User: The surface this binder covers is a patch of helices, strands and loops on a DUF1488 family protein from Burkholderiales.

Target sequence: MHAIQMGLNPAMQAVDMVVEIDGRRVKALIPREVFELCLRSPATPEAWLRCCEEHADVLQAAIRRRFAAKPQDQVVVRSSDFGALAPDAEEAPS

Starting minibinder: SAKEAIFFLKSLLDDLRNSKSEDIFGETLKNLGNALERFRRIPFSEEEKREFKRVLEEAYEEVKKNPSEKYKKEKEEILKEMEEVLRSLS

Backbone model:
């Protein structure tokens, strides 16, 4: 359930994550505000990588939801994908 | 990179077009403001500036037409910010 590949993207202040969805490689961009507001990560890029590993299931669920809505080779995860604003797709089938 | 920034803006535009609630619209405005600040540091070629401007013009219209009363102040502020960026790209 982990990403195939992860790396820091300093220019975008984000983490690049590659995941496989339905046999396709999808590049996901996880921007700083997701870590700070949704995952409560420390403000260091090294902590962001650990945070991605610790919250892999939640991040993959968000990526899969966006991919399902609009299949693309690249996805941007946003803070609106989490918390009270997010659909509870990862908690289905409740 | 400038290509990633343009795609990030396109993704925000999709969120503006598909927002189902005022709260999602408000969060998207916040993300848009943060993104514009982030993009100031990225070098764009002239071709990339033209594409960025085109996408930003579409986002501007989507924000402007959204009838949110709850986020009216944030809407007006982001519209001014986008107008300034668009002028700088002319």
């Amino acid at each position: 359930m982990h990403a195939i590949q992860m790396g820091l993207n300093p220019a975008m202040q984000a983490v690049d994550m590659v995941v496989e969805i339905d046999g396709r490689r999808v590049k996901a961009l996880i921007p700083r505000e997701v870590f700070e507001l949704c995952l409560r990560s420390p403000a260091t890029p090294e902590a962001w990588l650990r945070c991605c590993e610790e919250h892999a299931d939640v991040l993959q669920a968000a990526i899969r939801r966006r991919f399902a809505a609009k299949p693309q080779d690249q996805v941007v995860v946003r803070s609106s994908d989490f918390g009270a604003l997010a659909p509870d797709a990862e908690e289905a089938p409740s | 990179s400038a290509k990633e920034a343009i795609f990030f803006l396109k993704s925000l535009l999709d969120d503006l077009r598909n927002s189902k609630s005022e709260d999602i619209f408000g969060e998207t405005l916040k993300n848009l403001g943060n993104a514009l600040e982030r993009f100031r540091r990225i070098p764009f070629s002239e071709e990339e500036k033209r594409e960025f401007k085109r996408v930003l013009e579409e986002a501007y219209e989507e924000v402007k037409k959204n009838p949110s009363e709850k986020y009216k102040k944030e809407k007006e502020e982001i519209l001014k910010e986008m107008e300034e960026v668009l002028r700088s790209l002319s």

Expert: The binder's first helix lies across target M12, P31, V76 and R78, while its second reaches target E33 and S79. Every structure and outcome here is computed, not measured.

User: If F to A at position 8 and R to L at position 38 go into the binder, is the complex more or less stable?

Expert: Less stable, by prediction, with no reliable docking. Binder F8 otherwise rests on target M12, P31 and V76, and binder R38 forms a salt bridge with target E33. Either loss could matter.

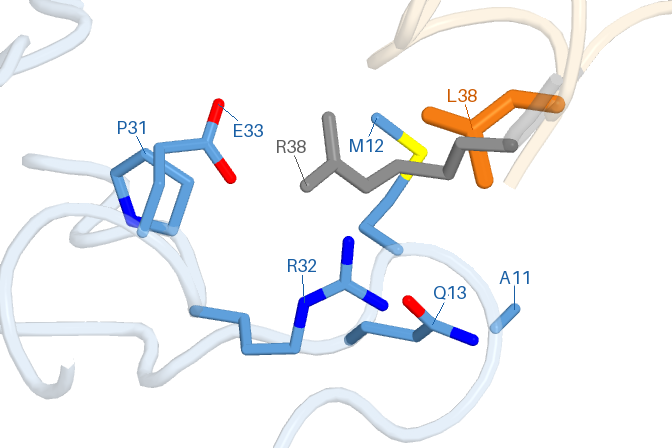
R to L at position 38, overlaid on the starting pose near target M12, R32 and E33, with the old side chain gray, the new orange and target residues blue. Dashes in these pictures mark polar contacts in a single prediction; the discussion ignores those that don't recur across predictions.

User: Would F to Y at position 8 with S to Y at position 11 be expected to raise or lower binding?

Expert: The prediction is that they lower it, and the pose becomes uncertain. Both original residues touch target V76, and binder S11 hydrogen-bonds to target R78. The tyrosines may crowd this area.

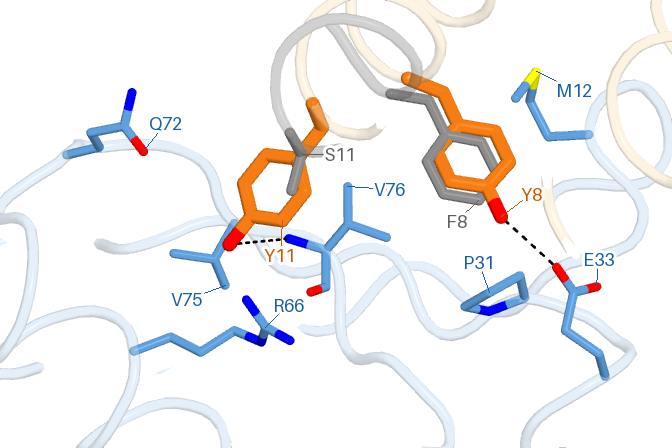
F to Y at position 8 and S to Y at position 11, near target M12, P31 and V76.

User: Is K to R at position 80 an improvement?

Expert: No, predicted binding is neither better nor worse. On the fourth helix, neither side chain keeps contact with the target.

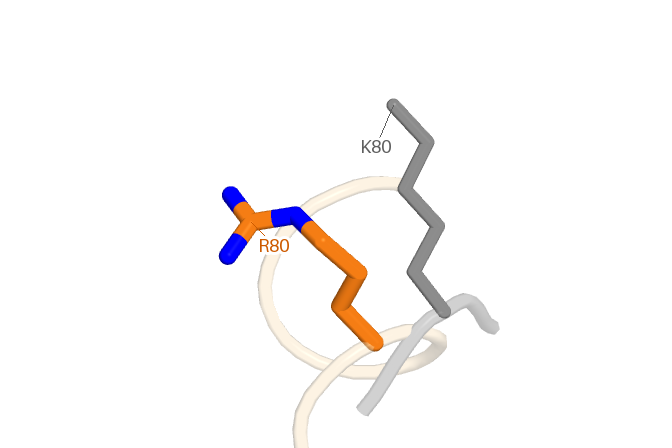
K to R at position 80, with no target residue close enough to draw.

User: Would E to A at position 27 be expected to outcompete the running best?

Expert: Yes, plausibly, and it becomes the running best. Alanine only grazes target S79, where glutamate makes a hydrogen bond. Binder S11 loses its bond to target R78, but binder N34 gains one to target E33. Perhaps the smaller residue lets the second helix settle better.

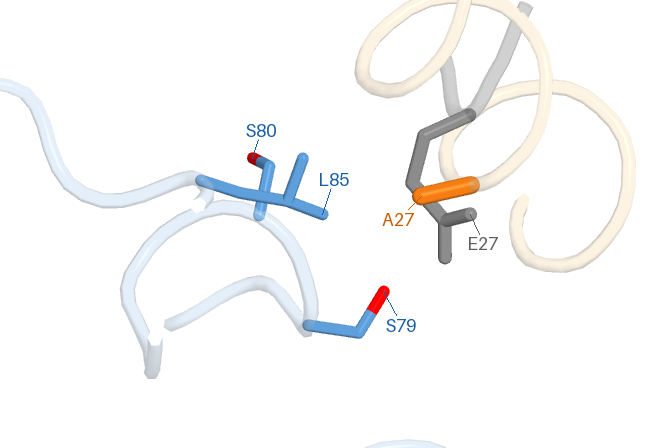
E to A at position 27, near target S79 and S80.

User: Would F to M at position 8 hurt how the binder is predicted to stick?

Expert: Yes, it is predicted to hurt badly, leaving no dependable pose. This design seems to rely on the ring's broad contact with target M12, P31 and V76.

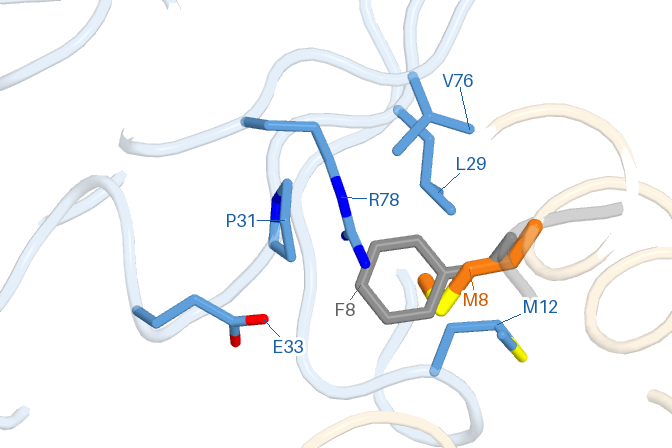
F to M at position 8, near target M12, P31 and V76.

User: Would A to E at position 27 with R to K at position 41 be preferred?

Expert: No, the running best is predicted to bind better, and the variant's placement is unclear. It restores the previously less favored glutamate and replaces an arginine that touches target Q13 and hydrogen-bonds to target A11's backbone.

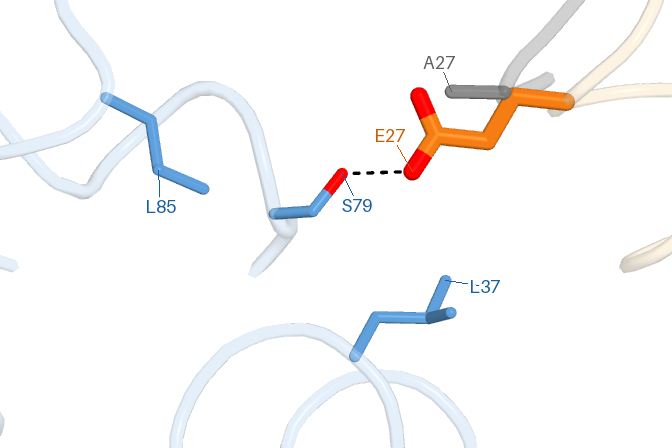
A to E at position 27, near target L37 and S79.

User: What does N to G at position 34 do to the complex's stability?

Expert: It is modelled as more stable, so the change stays. Glycine gives up the hydrogen bond to target E33, and binder contacts with target K70 and A11 go too. However, binder S11 and D15 now pack against target R78, and D15 hydrogen-bonds to target S80. Removing the side chain may allow a better seating.

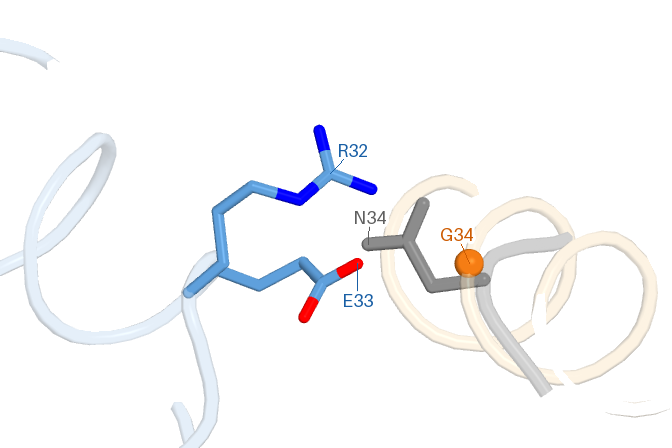
N to G at position 34, near target R32 and E33.

User: Is L to I at position 12 predicted to raise or lower binding?

Expert: It is expected to lower it. Leucine's light touch on target R78 disappears, as does binder R41's contact with target Q13. Isoleucine branches near the backbone, which may suit this helix less.

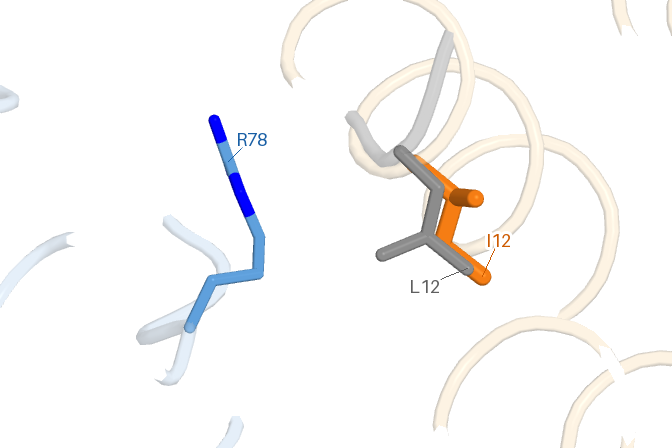
L to I at position 12, near target R78.

User: Does S to G at position 11 with R to H at position 41 improve modelled binding?

Expert: No, it is a predicted regression. Glycine keeps a backbone hydrogen bond with target R78 but loses serine's side-chain bond and its packing on target V76 and R78. Histidine lets go of target Q13.

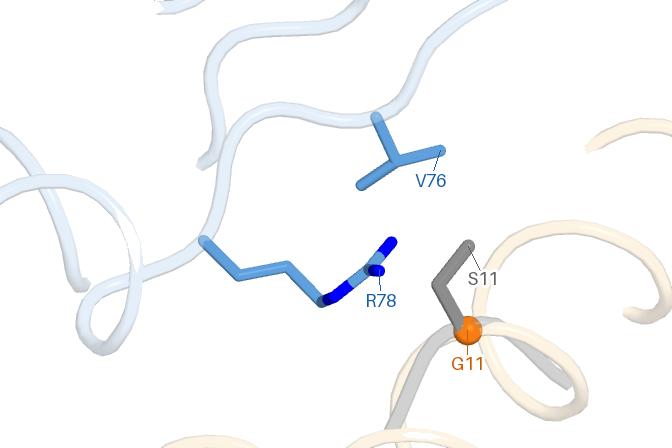
S to G at position 11, near target V76 and R78.

User: Could D to E at position 23 outcompete the running best?

Expert: Plausibly not; they look evenly matched in the predictions. Aspartate sits near the similarly charged target E90 and glutamate makes no lasting contact, so that repulsion seems minor.

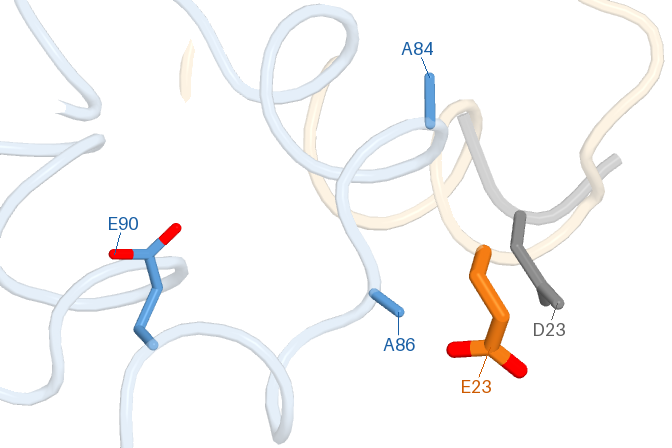
D to E at position 23, near target A86 and E90.

User: Would R to V at position 41 hurt?

Expert: No, no real effect is expected, although contact with target Q13 is lost. That hints that the glycine at binder position 11 is the costlier half of the earlier pair, though it is never tried alone.

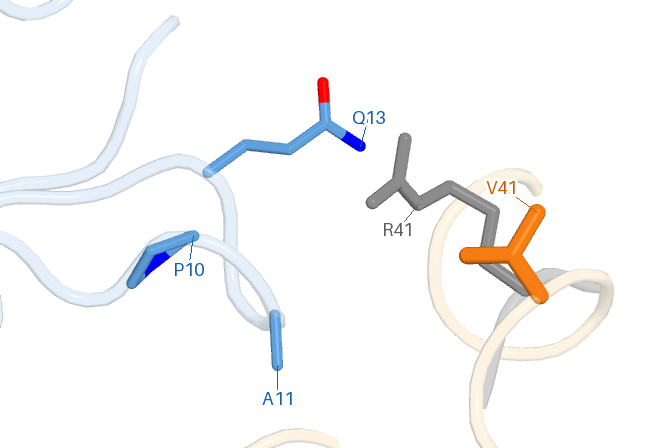
R to V at position 41, near target A11 and Q13.

User: Is N to S at position 31 with R to L at position 38 preferred?

Expert: No, the running best is predicted to bind far better. Serine hydrogen-bonds to target E33 in place of S79. Leucine still touches target M12 but cannot reproduce arginine's salt bridge to E33 or its bonds to the M12 and Q13 backbone. Binder F8, K30 and R41 also lose packing.

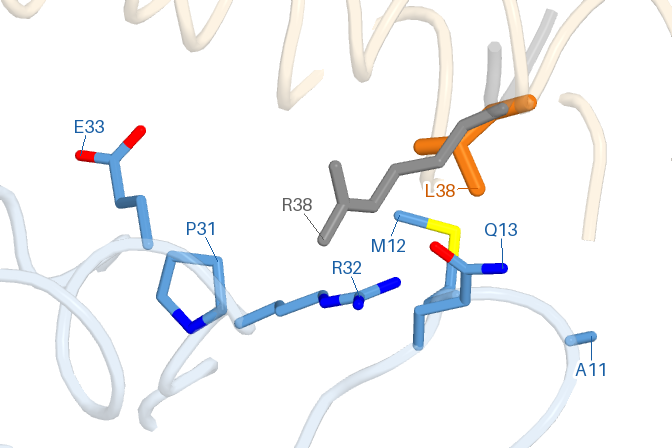
R to L at position 38, near target M12, Q13 and E33.

User: With S to E at position 1 and E to D at position 37, is the complex more or less stable?

Expert: Less stable, as computed. The binder's first residue only brushes the target either way. The shorter aspartate loses the salt bridge to target R32, a possible cause.

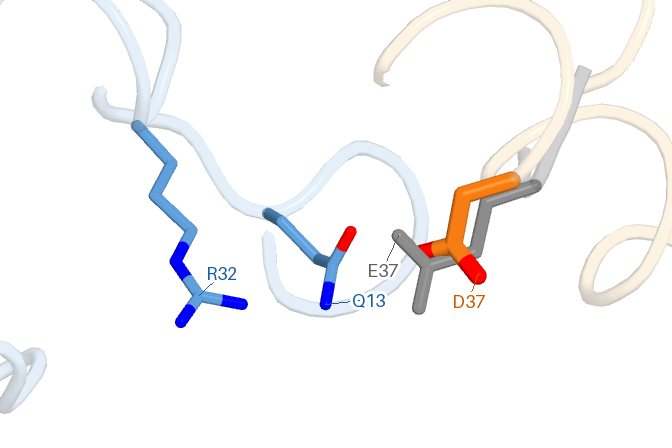
E to D at position 37, near target Q13 and R32.

User: Would D to N at position 23 with R to I at position 38 be expected to raise or lower binding?

Expert: They are predicted to lower it. Asparagine removes the charge near target E90 and skims L85. Isoleucine retains only packing on target M12, again suggesting that arginine's polar contacts matter, though neither change is isolated.

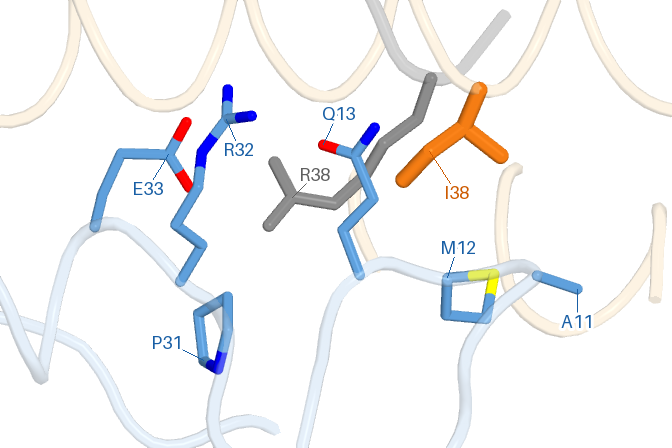
R to I at position 38, near target M12, Q13 and E33.

User: Is E to N at position 37 an improvement?

Expert: No, a modelled regression. A hydrogen bond to target Q13 replaces the salt bridge to target R32, and binder I42 regains target A11. Together with the aspartate variant, this suggests that both reach and charge count here.

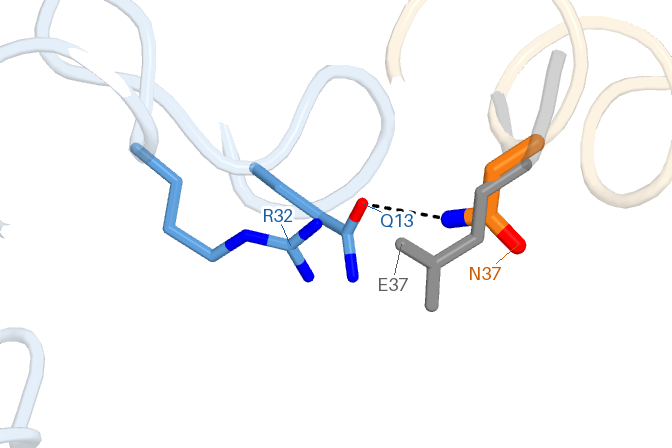
E to N at position 37, near target Q13 and R32.

User: Would F to T at position 8 outcompete the running best?

Expert: No, it is expected to lose heavily, with no trustworthy pose. Small, polar threonine probably cannot cover the nonpolar patch around target M12 and P31.

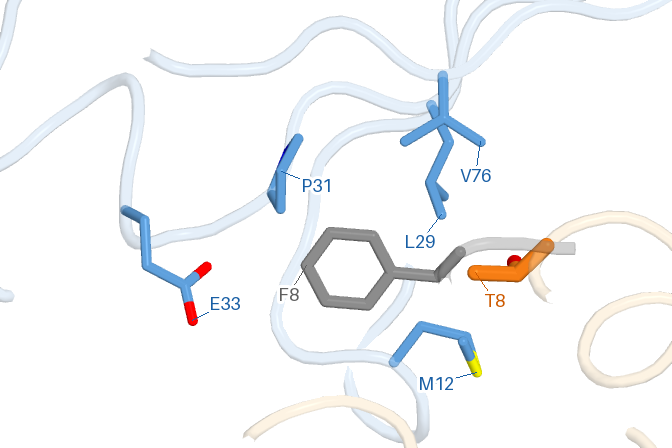
F to T at position 8, near target M12, P31 and V76.

User: Would A to L at position 5 with D to S at position 14 hurt?

Expert: No, the pair is actually predicted to help, and both changes carry forward. Leucine offers target M12 more nonpolar surface than alanine, while serine drops a faint contact with target R78. Either may be responsible.

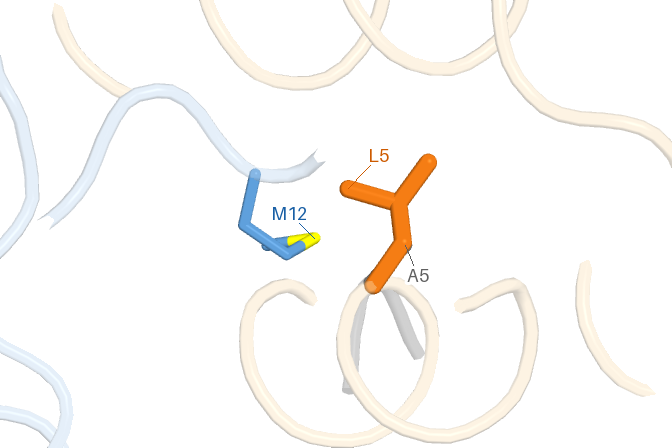
A to L at position 5, near target M12.

User: On this background, is L to I at position 12 preferred?

Expert: No, the running best is predicted to bind better. Both residues graze target R78, but binder I24 loses its packing on target S80, perhaps through a subtle shift between the helices.

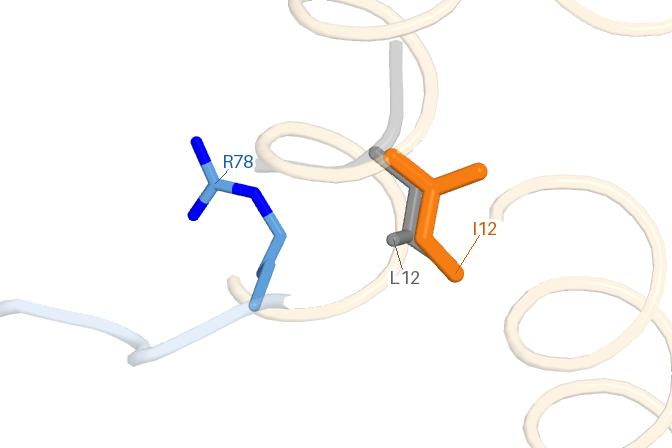
L to I at position 12, near target R78.

User: With F to M at position 8 and S to F at position 19, is the complex more or less stable?

Expert: More stable, by prediction, and both are kept. Methionine holds target M12 and P31 but not V76. Phenylalanine, in a binder loop, rests on target S80, where serine has no regular contact, and binder L12 now packs on target R78. Methionine alone fares badly in an earlier design, so the new ring or the intervening changes may compensate.

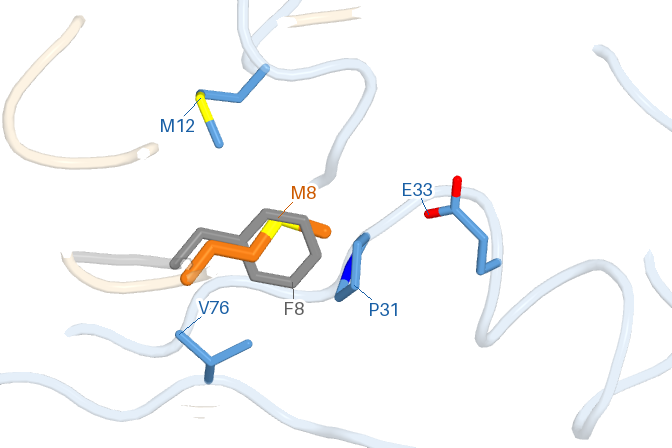
F to M at position 8, near target M12, P31 and V76.

User: Which design is best overall, and what does this target want?

Expert: That last variant, with a confidently modelled interface and far better predicted binding than the start.

Its sequence: SAKELIFMLKSLLSDLRNFKSEDIFGATLKNLGGALERFRRIPFSEEEKREFKRVLEEAYEEVKKNPSEKYKKEKEEILKEMEEVLRSLS

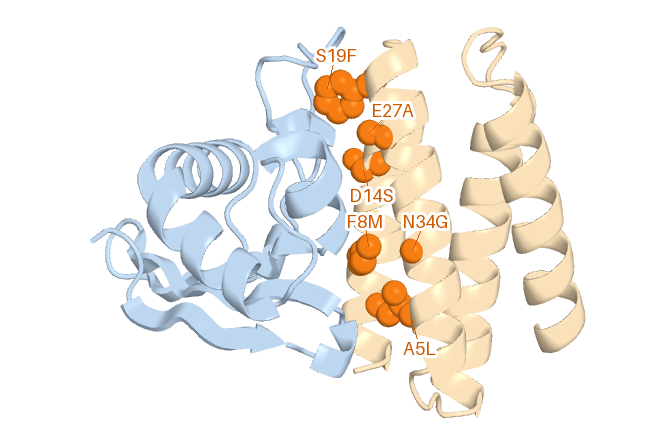
The whole final complex, with the target pale blue, the binder pale orange and side chains that differ from the start as orange spheres.

The predictions favor nonpolar cover for target M12 and P31 from binder L5 and a large residue at position 8: phenylalanine, or methionine in the final setting. Binder F7 lies along target Q74 to V76. Binder S11, L12 and D15 surround target R78, and binder F19 and I24 rest on target S80.

They also favor long, charged side chains in binder E37 and R38, paired with target R32 and E33, and small residues at binder positions 27 and 34. Binder E4 pairs with target K27 in both the starting and final models, but is never varied. Binder positions 23, 41 and 80 tolerate the single changes tried.

They argue against small residues at binder position 8, isoleucine at 12 and shorter side chains at 37. Judging only from paired changes, tyrosine or glycine at 11 and nonpolar residues at 38 also look best avoided.